A lysine projected from one helix of the target, a bacterial helix-turn-helix transcriptional regulator, with a glutamate and a leucine close by. The binder modelled against this patch was a nanobody (VHH).

Target sequence: MDKEKLLKKFGEKVKLKRAELKLSQEELAFKCGFDRTYISLVERGLRNTSLSNLSILAEGLNTTISSLTEDL

Starting nanobody: QVQLQESGGGLVQAGGSLRLSCAVSGILVSTADMYWYRQAPGKQRELVAIIFDSGNIKYADSAKGRFTISRDNTKNTVYLQMDNLKPEDTAVYYCNAEDEDGSYWGQGTQVTVSS

All structures and outcomes here came from computation, and experiments might show different effects on binding. Residues were numbered sequentially along each chain, not by an antibody scheme. Every substitution was made in the nanobody and judged against the reference, the best design so far, which at first was the starting sequence.

## Trial 1

p.Phe52Leu + p.Lys58Glu altered CDR2, where Phe52 lay against target Glu12 and Lys15, and Lys58 against target Leu16. The variant was expected to be a much weaker binder. It could not be placed reliably on the target. Leucine may have covered too little of the helix, though the charge reversal could not be excluded as the cause.

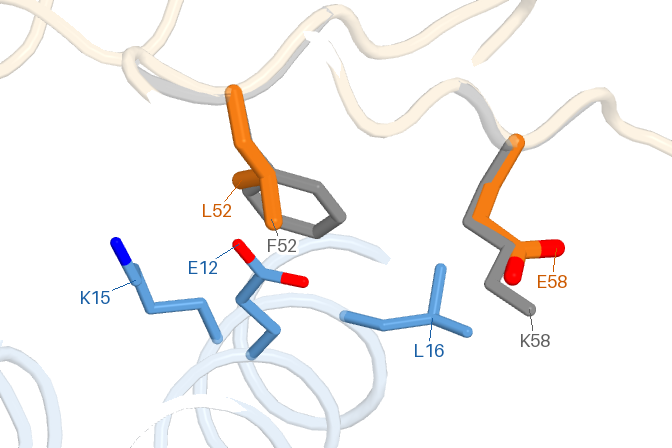
p.Phe52Leu + p.Lys58Glu laid onto the reference pose near target Glu12, Lys15 and Leu16, with old side chains gray, new ones orange and target residues blue. These views use one predicted model apiece and draw its polar contacts as dashes; a bond that most other predictions lack is treated as absent in the text.

## Trial 2

p.Asp33Asn + p.Glu100Lys replaced two salt-bridging residues: CDR1 Asp33 paired with target Lys15, and CDR3 Glu100 with target Arg44. The combination was predicted to be severely deleterious, leaving no dependable binding arrangement. Removing two acids that faced basic residues was a plausible explanation.

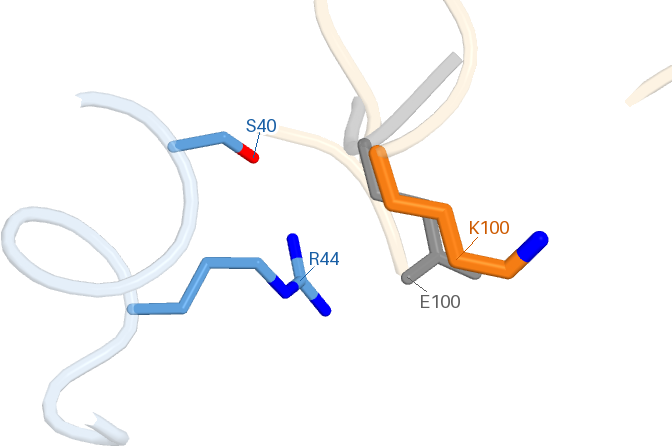
p.Glu100Lys with target Ser40 and Arg44.

## Trial 3

p.Asp33Gln changed only the aspartate that both touched and neutralized target Lys15. It was predicted to be highly damaging, and the complex became uncertain. Glutamine is longer and uncharged, so the site probably needed the charge, the short reach or both.

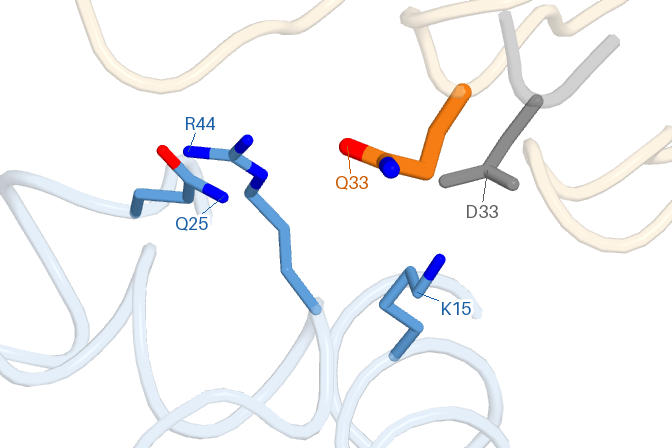
p.Asp33Gln with target Lys15, Gln25 and Arg44.

## Trial 4

In p.Phe52Ile + p.Ser54Asp, the ring over target Glu12 and Lys15 was replaced along with the CDR2 serine hydrogen-bonded to Glu12. Affinity was expected to fall sharply. No credible docking emerged. Isoleucine lacks a flat face, and Asp54 could have repelled the target glutamate.

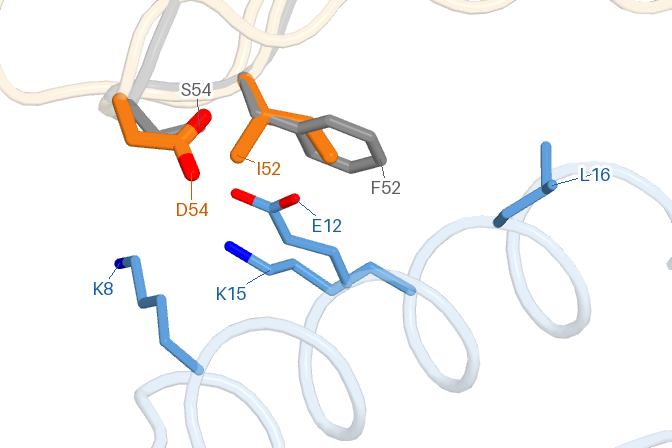
p.Phe52Ile + p.Ser54Asp laid onto the reference pose near target Lys8, Glu12, Lys15 and Leu16.

## Trial 5

p.Asp33Gly + p.Ser54Asn altered the partners of target Lys15 and Glu12, respectively. The pair was predicted to be very harmful, with the nanobody's position unresolved. Glycine cannot form a salt bridge, which may have been enough, so little could be learned about Asn54.

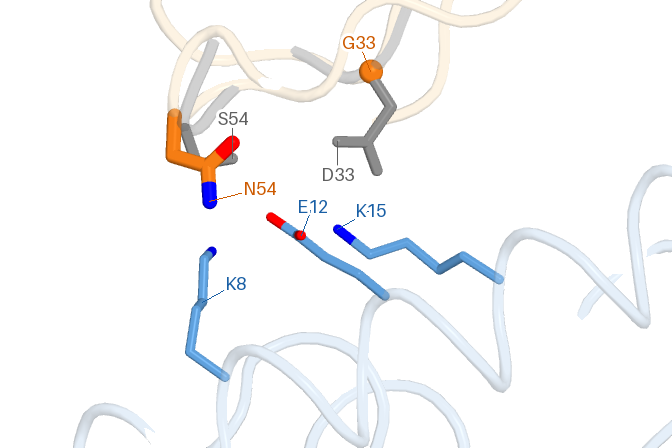
p.Asp33Gly + p.Ser54Asn laid onto the reference pose near target Lys8, Glu12 and Lys15.

## Trial 6

p.Phe52Tyr + p.Glu98Ala added a hydroxyl to the ring on target Glu12 and Lys15, and trimmed a CDR3 glutamate that paired with target Arg18 near target Glu43. A far weaker binder was expected. Without a trustworthy complex, crowding by the hydroxyl and loss of the salt bridge both remained possible causes.

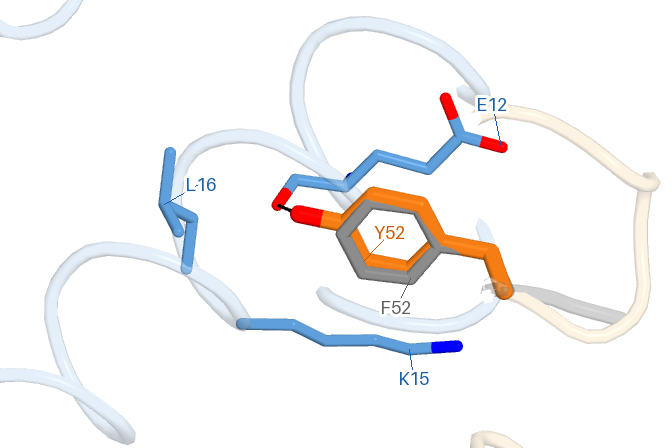
p.Phe52Tyr with target Glu12, Lys15 and Leu16.

## Trial 7

p.Asp33Leu + p.Asp53Asn removed the acid facing target Lys15 and a CDR2 acid that paired with target Lys8, close to target Glu12. Together they were predicted to be strongly deleterious. The binding geometry was left undefined, perhaps because neither lysine retained a charged partner.

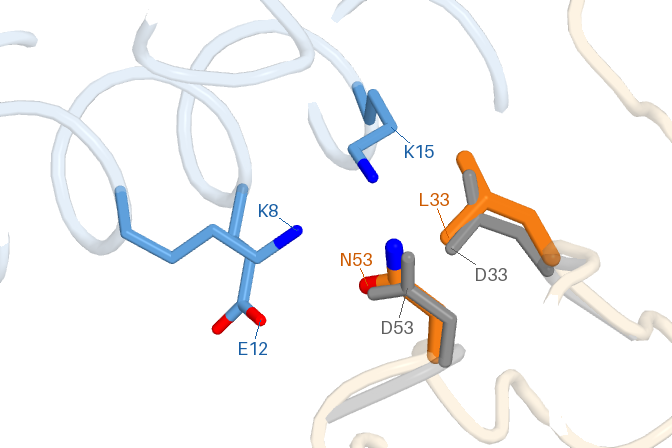
p.Asp33Leu + p.Asp53Asn laid onto the reference pose near target Lys8, Glu12 and Lys15.

## Trial 8

p.Asp101Tyr changed a CDR3 residue with no lasting target contact. The substitution was predicted to be neutral and was not retained. Tyrosine also stayed clear of the target, which probably explained the indifference.

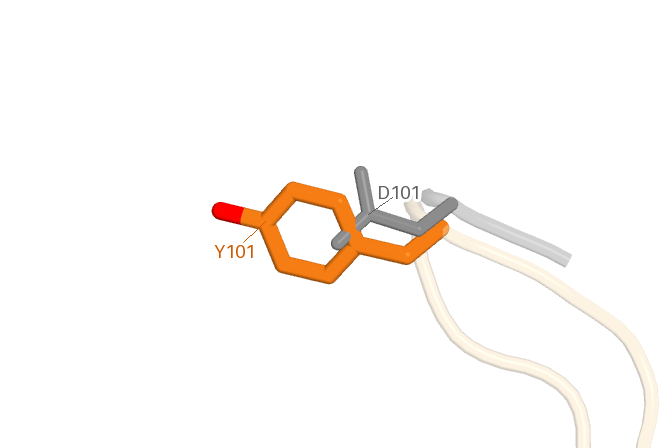
p.Asp101Tyr, with no target residue close enough to draw.

## Trial 9

p.Asp53Thr replaced the salt-bridge partner of target Lys8. This single change was expected to reduce affinity greatly, and no convincing complex remained. The lost charge may have mattered, or threonine's branched side chain may have disturbed the CDR2 loop.

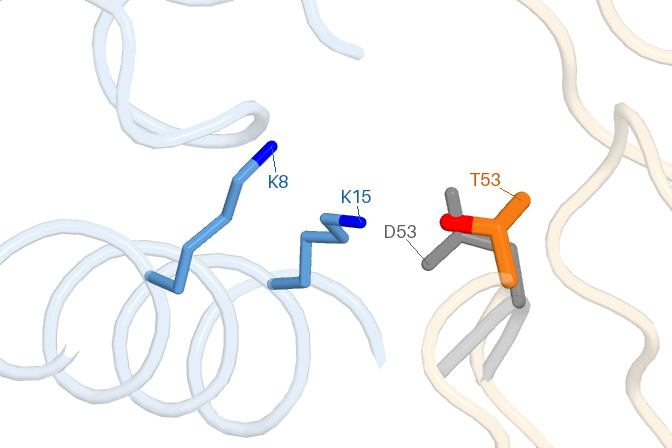
p.Asp53Thr with target Lys8 and Lys15.

## Trial 10

p.Phe52Tyr + p.Ser54Ala involved two neighbors of target Glu12, the ring resting on it and the hydroxyl bonded to it. The result was predicted to be severely damaging. The nanobody found no well-defined position. Alanine could not supply the serine's hydrogen bond, but the tyrosine might equally have been responsible.

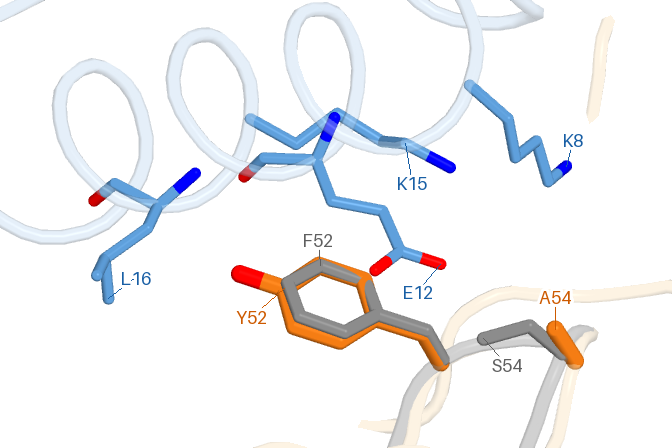
p.Phe52Tyr + p.Ser54Ala laid onto the reference pose near target Lys8, Glu12, Lys15 and Leu16.

## Trial 11

p.Asp53Glu lengthened the acid that paired with target Lys8. It was predicted to be tolerated, without a gain, so aspartate stayed. Glu53 made no persistent target contact. The salt bridge itself therefore seemed dispensable, and threonine's problem may have been overall charge or loop shape.

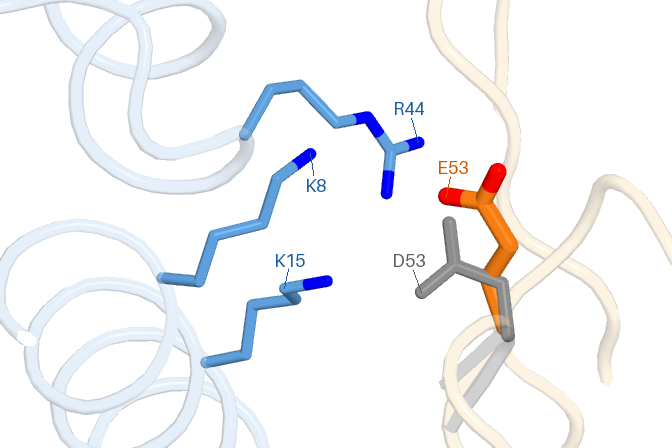
p.Asp53Glu with target Lys8, Lys15 and Arg44.

## Trial 12

p.Asp101Gly removed a side chain that had no regular partner on the target. It was predicted to be harmless but offered no advantage. Glycine gained no contacts either, consistent with a position outside the interface.

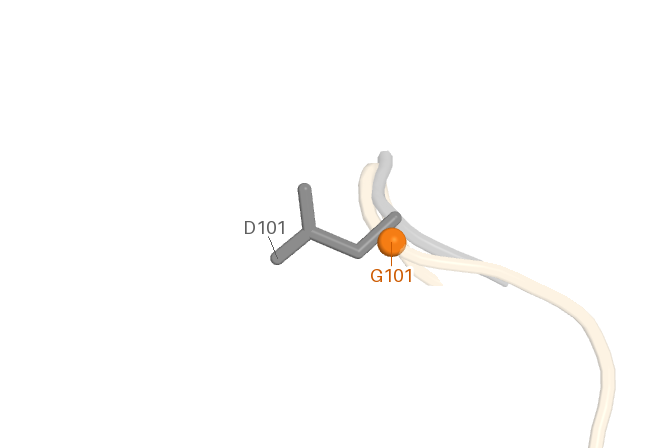
p.Asp101Gly, with no target residue close enough to draw.

## Trial 13

p.Lys58Glu + p.Glu100Arg reversed two charges, at the residue touching target Leu16 and the one salt-bridged to target Arg44. The variant was expected to be a stronger binder and became the reference.

Glu58 still touched Leu16. Arg100 lay against Arg44 despite their like charges and made a backbone hydrogen bond with target Arg36. Arginines can stack their flat ends, which may have helped, but neither substitution could be credited alone. In hindsight, Leu52 and Asn33 became the likelier culprits in trials 1 and 2.

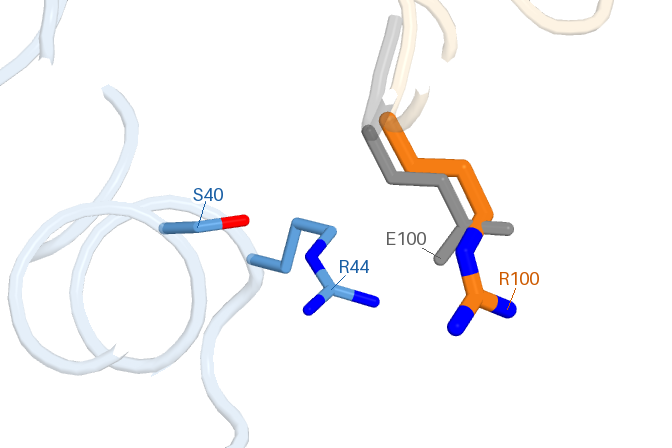
p.Glu100Arg with target Ser40 and Arg44.

## Trial 14

p.Asp33Glu + p.Phe52Tyr enlarged two residues touching target Lys15, the second of which also touched Glu12. The pair was predicted to be very harmful, and the docking became unreliable. Charge and aromaticity were both preserved, suggesting that at least one position required an exact fit.

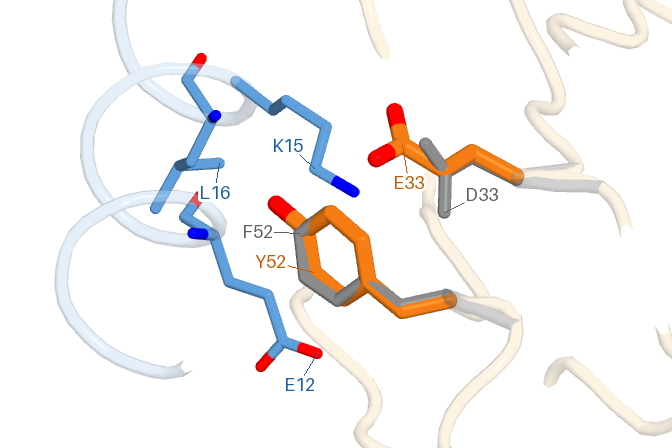
p.Asp33Glu + p.Phe52Tyr laid onto the reference pose near target Glu12, Lys15 and Leu16.

## Trial 15

p.Asp53Glu + p.Ser54Asp changed the partner of target Lys8 and the serine bonded to target Glu12. A large loss of affinity was expected, with no settled binding mode. Because Glu53 had been tolerated on the earlier reference, suspicion fell on Asp54, which would set a carboxylate against Glu12.

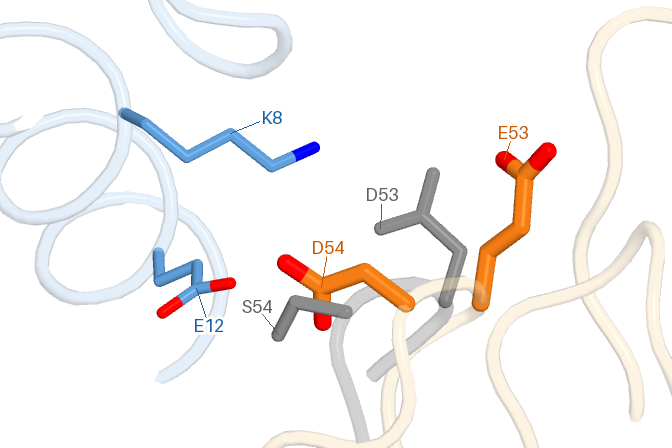
p.Asp53Glu + p.Ser54Asp with target Lys8 and Glu12.

## Trial 16

p.Tyr35Ile + p.Glu98Asp shortened the CDR1 residue resting on target Ala19 and the acid paired with target Arg18. This variant was expected to be a weaker binder and was set aside.

Ile35 merely grazed target Lys15. Asp98 switched its salt bridge to Lys15 and made a backbone hydrogen bond with target Arg44. Binder Ile50 left target Leu16, and binder Arg100 left Arg44. The shorter side chains apparently could not maintain the contacts with Ala19 and Arg18.

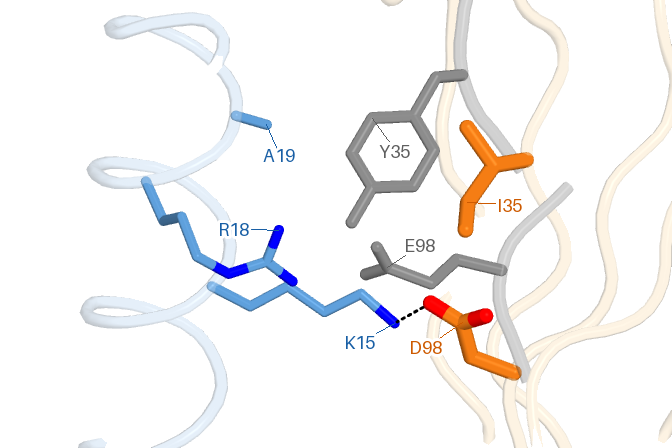
p.Tyr35Ile + p.Glu98Asp with target Lys15, Arg18 and Ala19.

## Trial 17

p.Ile57Lys + p.Asp101Tyr changed a CDR2 and a CDR3 residue, neither in steady contact with the target. The combination was predicted to be beneficial, and both were carried forward. Neither new residue engaged the target, so contacts did not explain the gain. Tyr101 had been neutral on an earlier background, which pointed toward Lys57 or a joint effect.

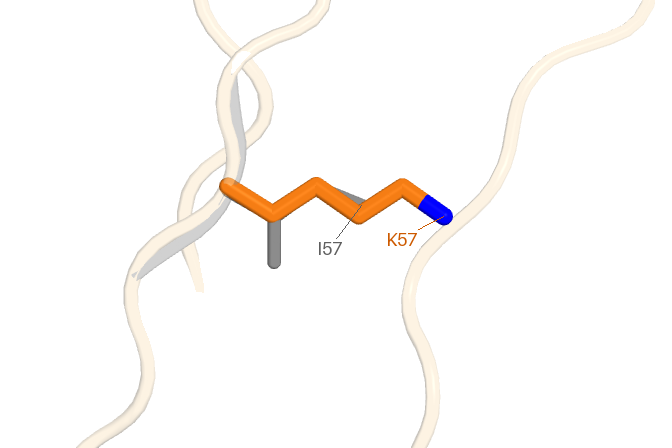
p.Ile57Lys, with no target residue close enough to draw.

## Trial 18

p.Tyr35Lys replaced the ring resting on target Ala19 with a flexible, basic side chain. It was expected to enhance affinity greatly and entered the reference.

Lys35 kept the Ala19 contact, and framework Leu47 of the binder now reached target Glu20. Binder Glu98 no longer sat close to target Glu43, while binder Ile50 lost touch with target Leu16. Lysine's long, slender chain may have preserved the reach that isoleucine lacked while letting the surfaces settle more favorably than tyrosine did.

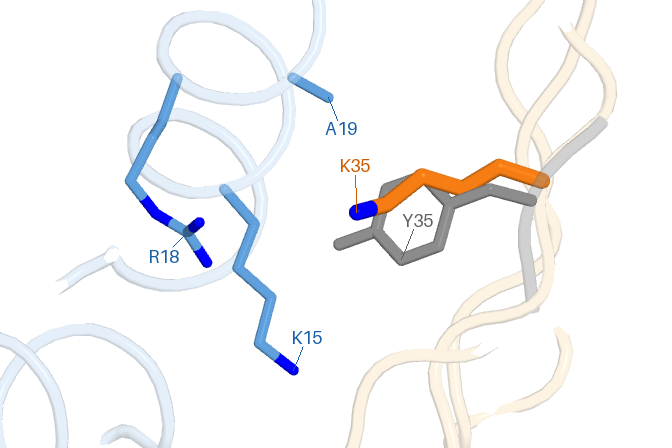
p.Tyr35Lys with target Lys15, Arg18 and Ala19.

## Trial 19

p.Ser54His + p.Glu58Tyr put rings in place of the serine bonded to target Glu12 and the glutamate touching target Leu16. The pair was predicted to be strongly deleterious and was not kept.

His54 both bonded to and lay against Glu12, while Tyr58 retained Leu16 and hydrogen-bonded to target Glu20. Binder Arg100 regained a backbone bond with target Arg36, and binder Asp53 no longer crowded Glu12. However, like charges met elsewhere: binder Lys35 approached target Arg18, and binder Glu98 approached target Glu43. The bulkier residues may have shifted the nanobody at a cost that outweighed the added contacts.

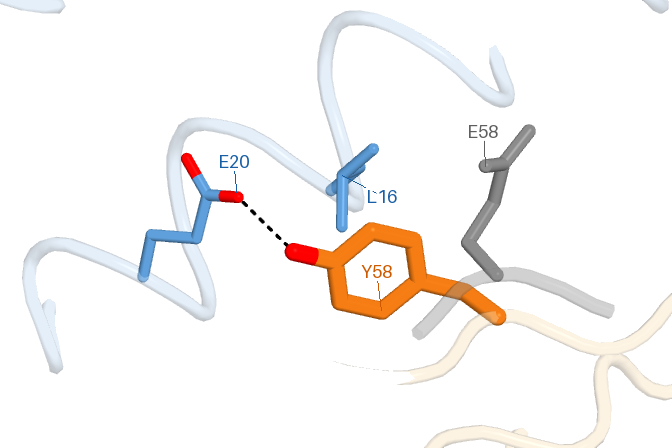
p.Glu58Tyr with target Leu16 and Glu20.

## What the predictions favored

The best design came from trial 18 and carried p.Tyr35Lys + p.Ile57Lys + p.Lys58Glu + p.Glu100Arg + p.Asp101Tyr. It was expected to be a much stronger binder than the start, and its interface was modelled with confidence.

Final nanobody: QVQLQESGGGLVQAGGSLRLSCAVSGILVSTADMKWYRQAPGKQRELVAIIFDSGNKEYADSAKGRFTISRDNTKNTVYLQMDNLKPEDTAVYYCNAEDRYGSYWGQGTQVTVSS

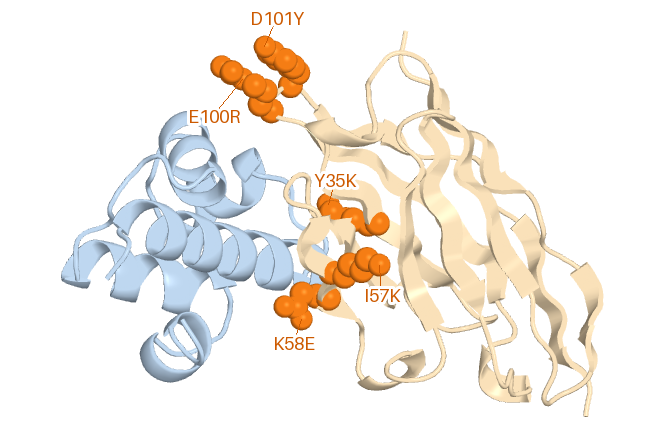
The whole final complex, with the target pale blue, the binder pale orange and side chains that differ from the start as orange spheres.

The predictions favored a short acid at binder position 33 against target Lys15, phenylalanine at 52 across target Glu12 and Lys15, and small hydrogen-bond donors, Ser54 and Asn56, facing Glu12. Position 53 accepted either acid, even though its bridge to target Lys8 was absent from the final model. Binder Glu98 supplied the reach to target Arg18.

The clearest single gain was lysine at 35, over target Ala19. Binder Glu58 on target Leu16 and binder Arg100 on target Arg44 were favored as a pair, as were Lys57 and Tyr101 away from the interface. Unvaried framework residues completed the site: Tyr37 and Arg45 met target Lys22, Tyr37 also bonded to the backbone of target Ala19, and Leu47 covered Ala19 and Glu20.

The predictions argued most directly against glutamine at 33 and threonine at 53. They also discouraged any other replacement tried for Asp33, any tried for Phe52 or Ser54, shortening residues 35 and 98, and placing rings at 54 and 58, although those warnings all rested on paired substitutions.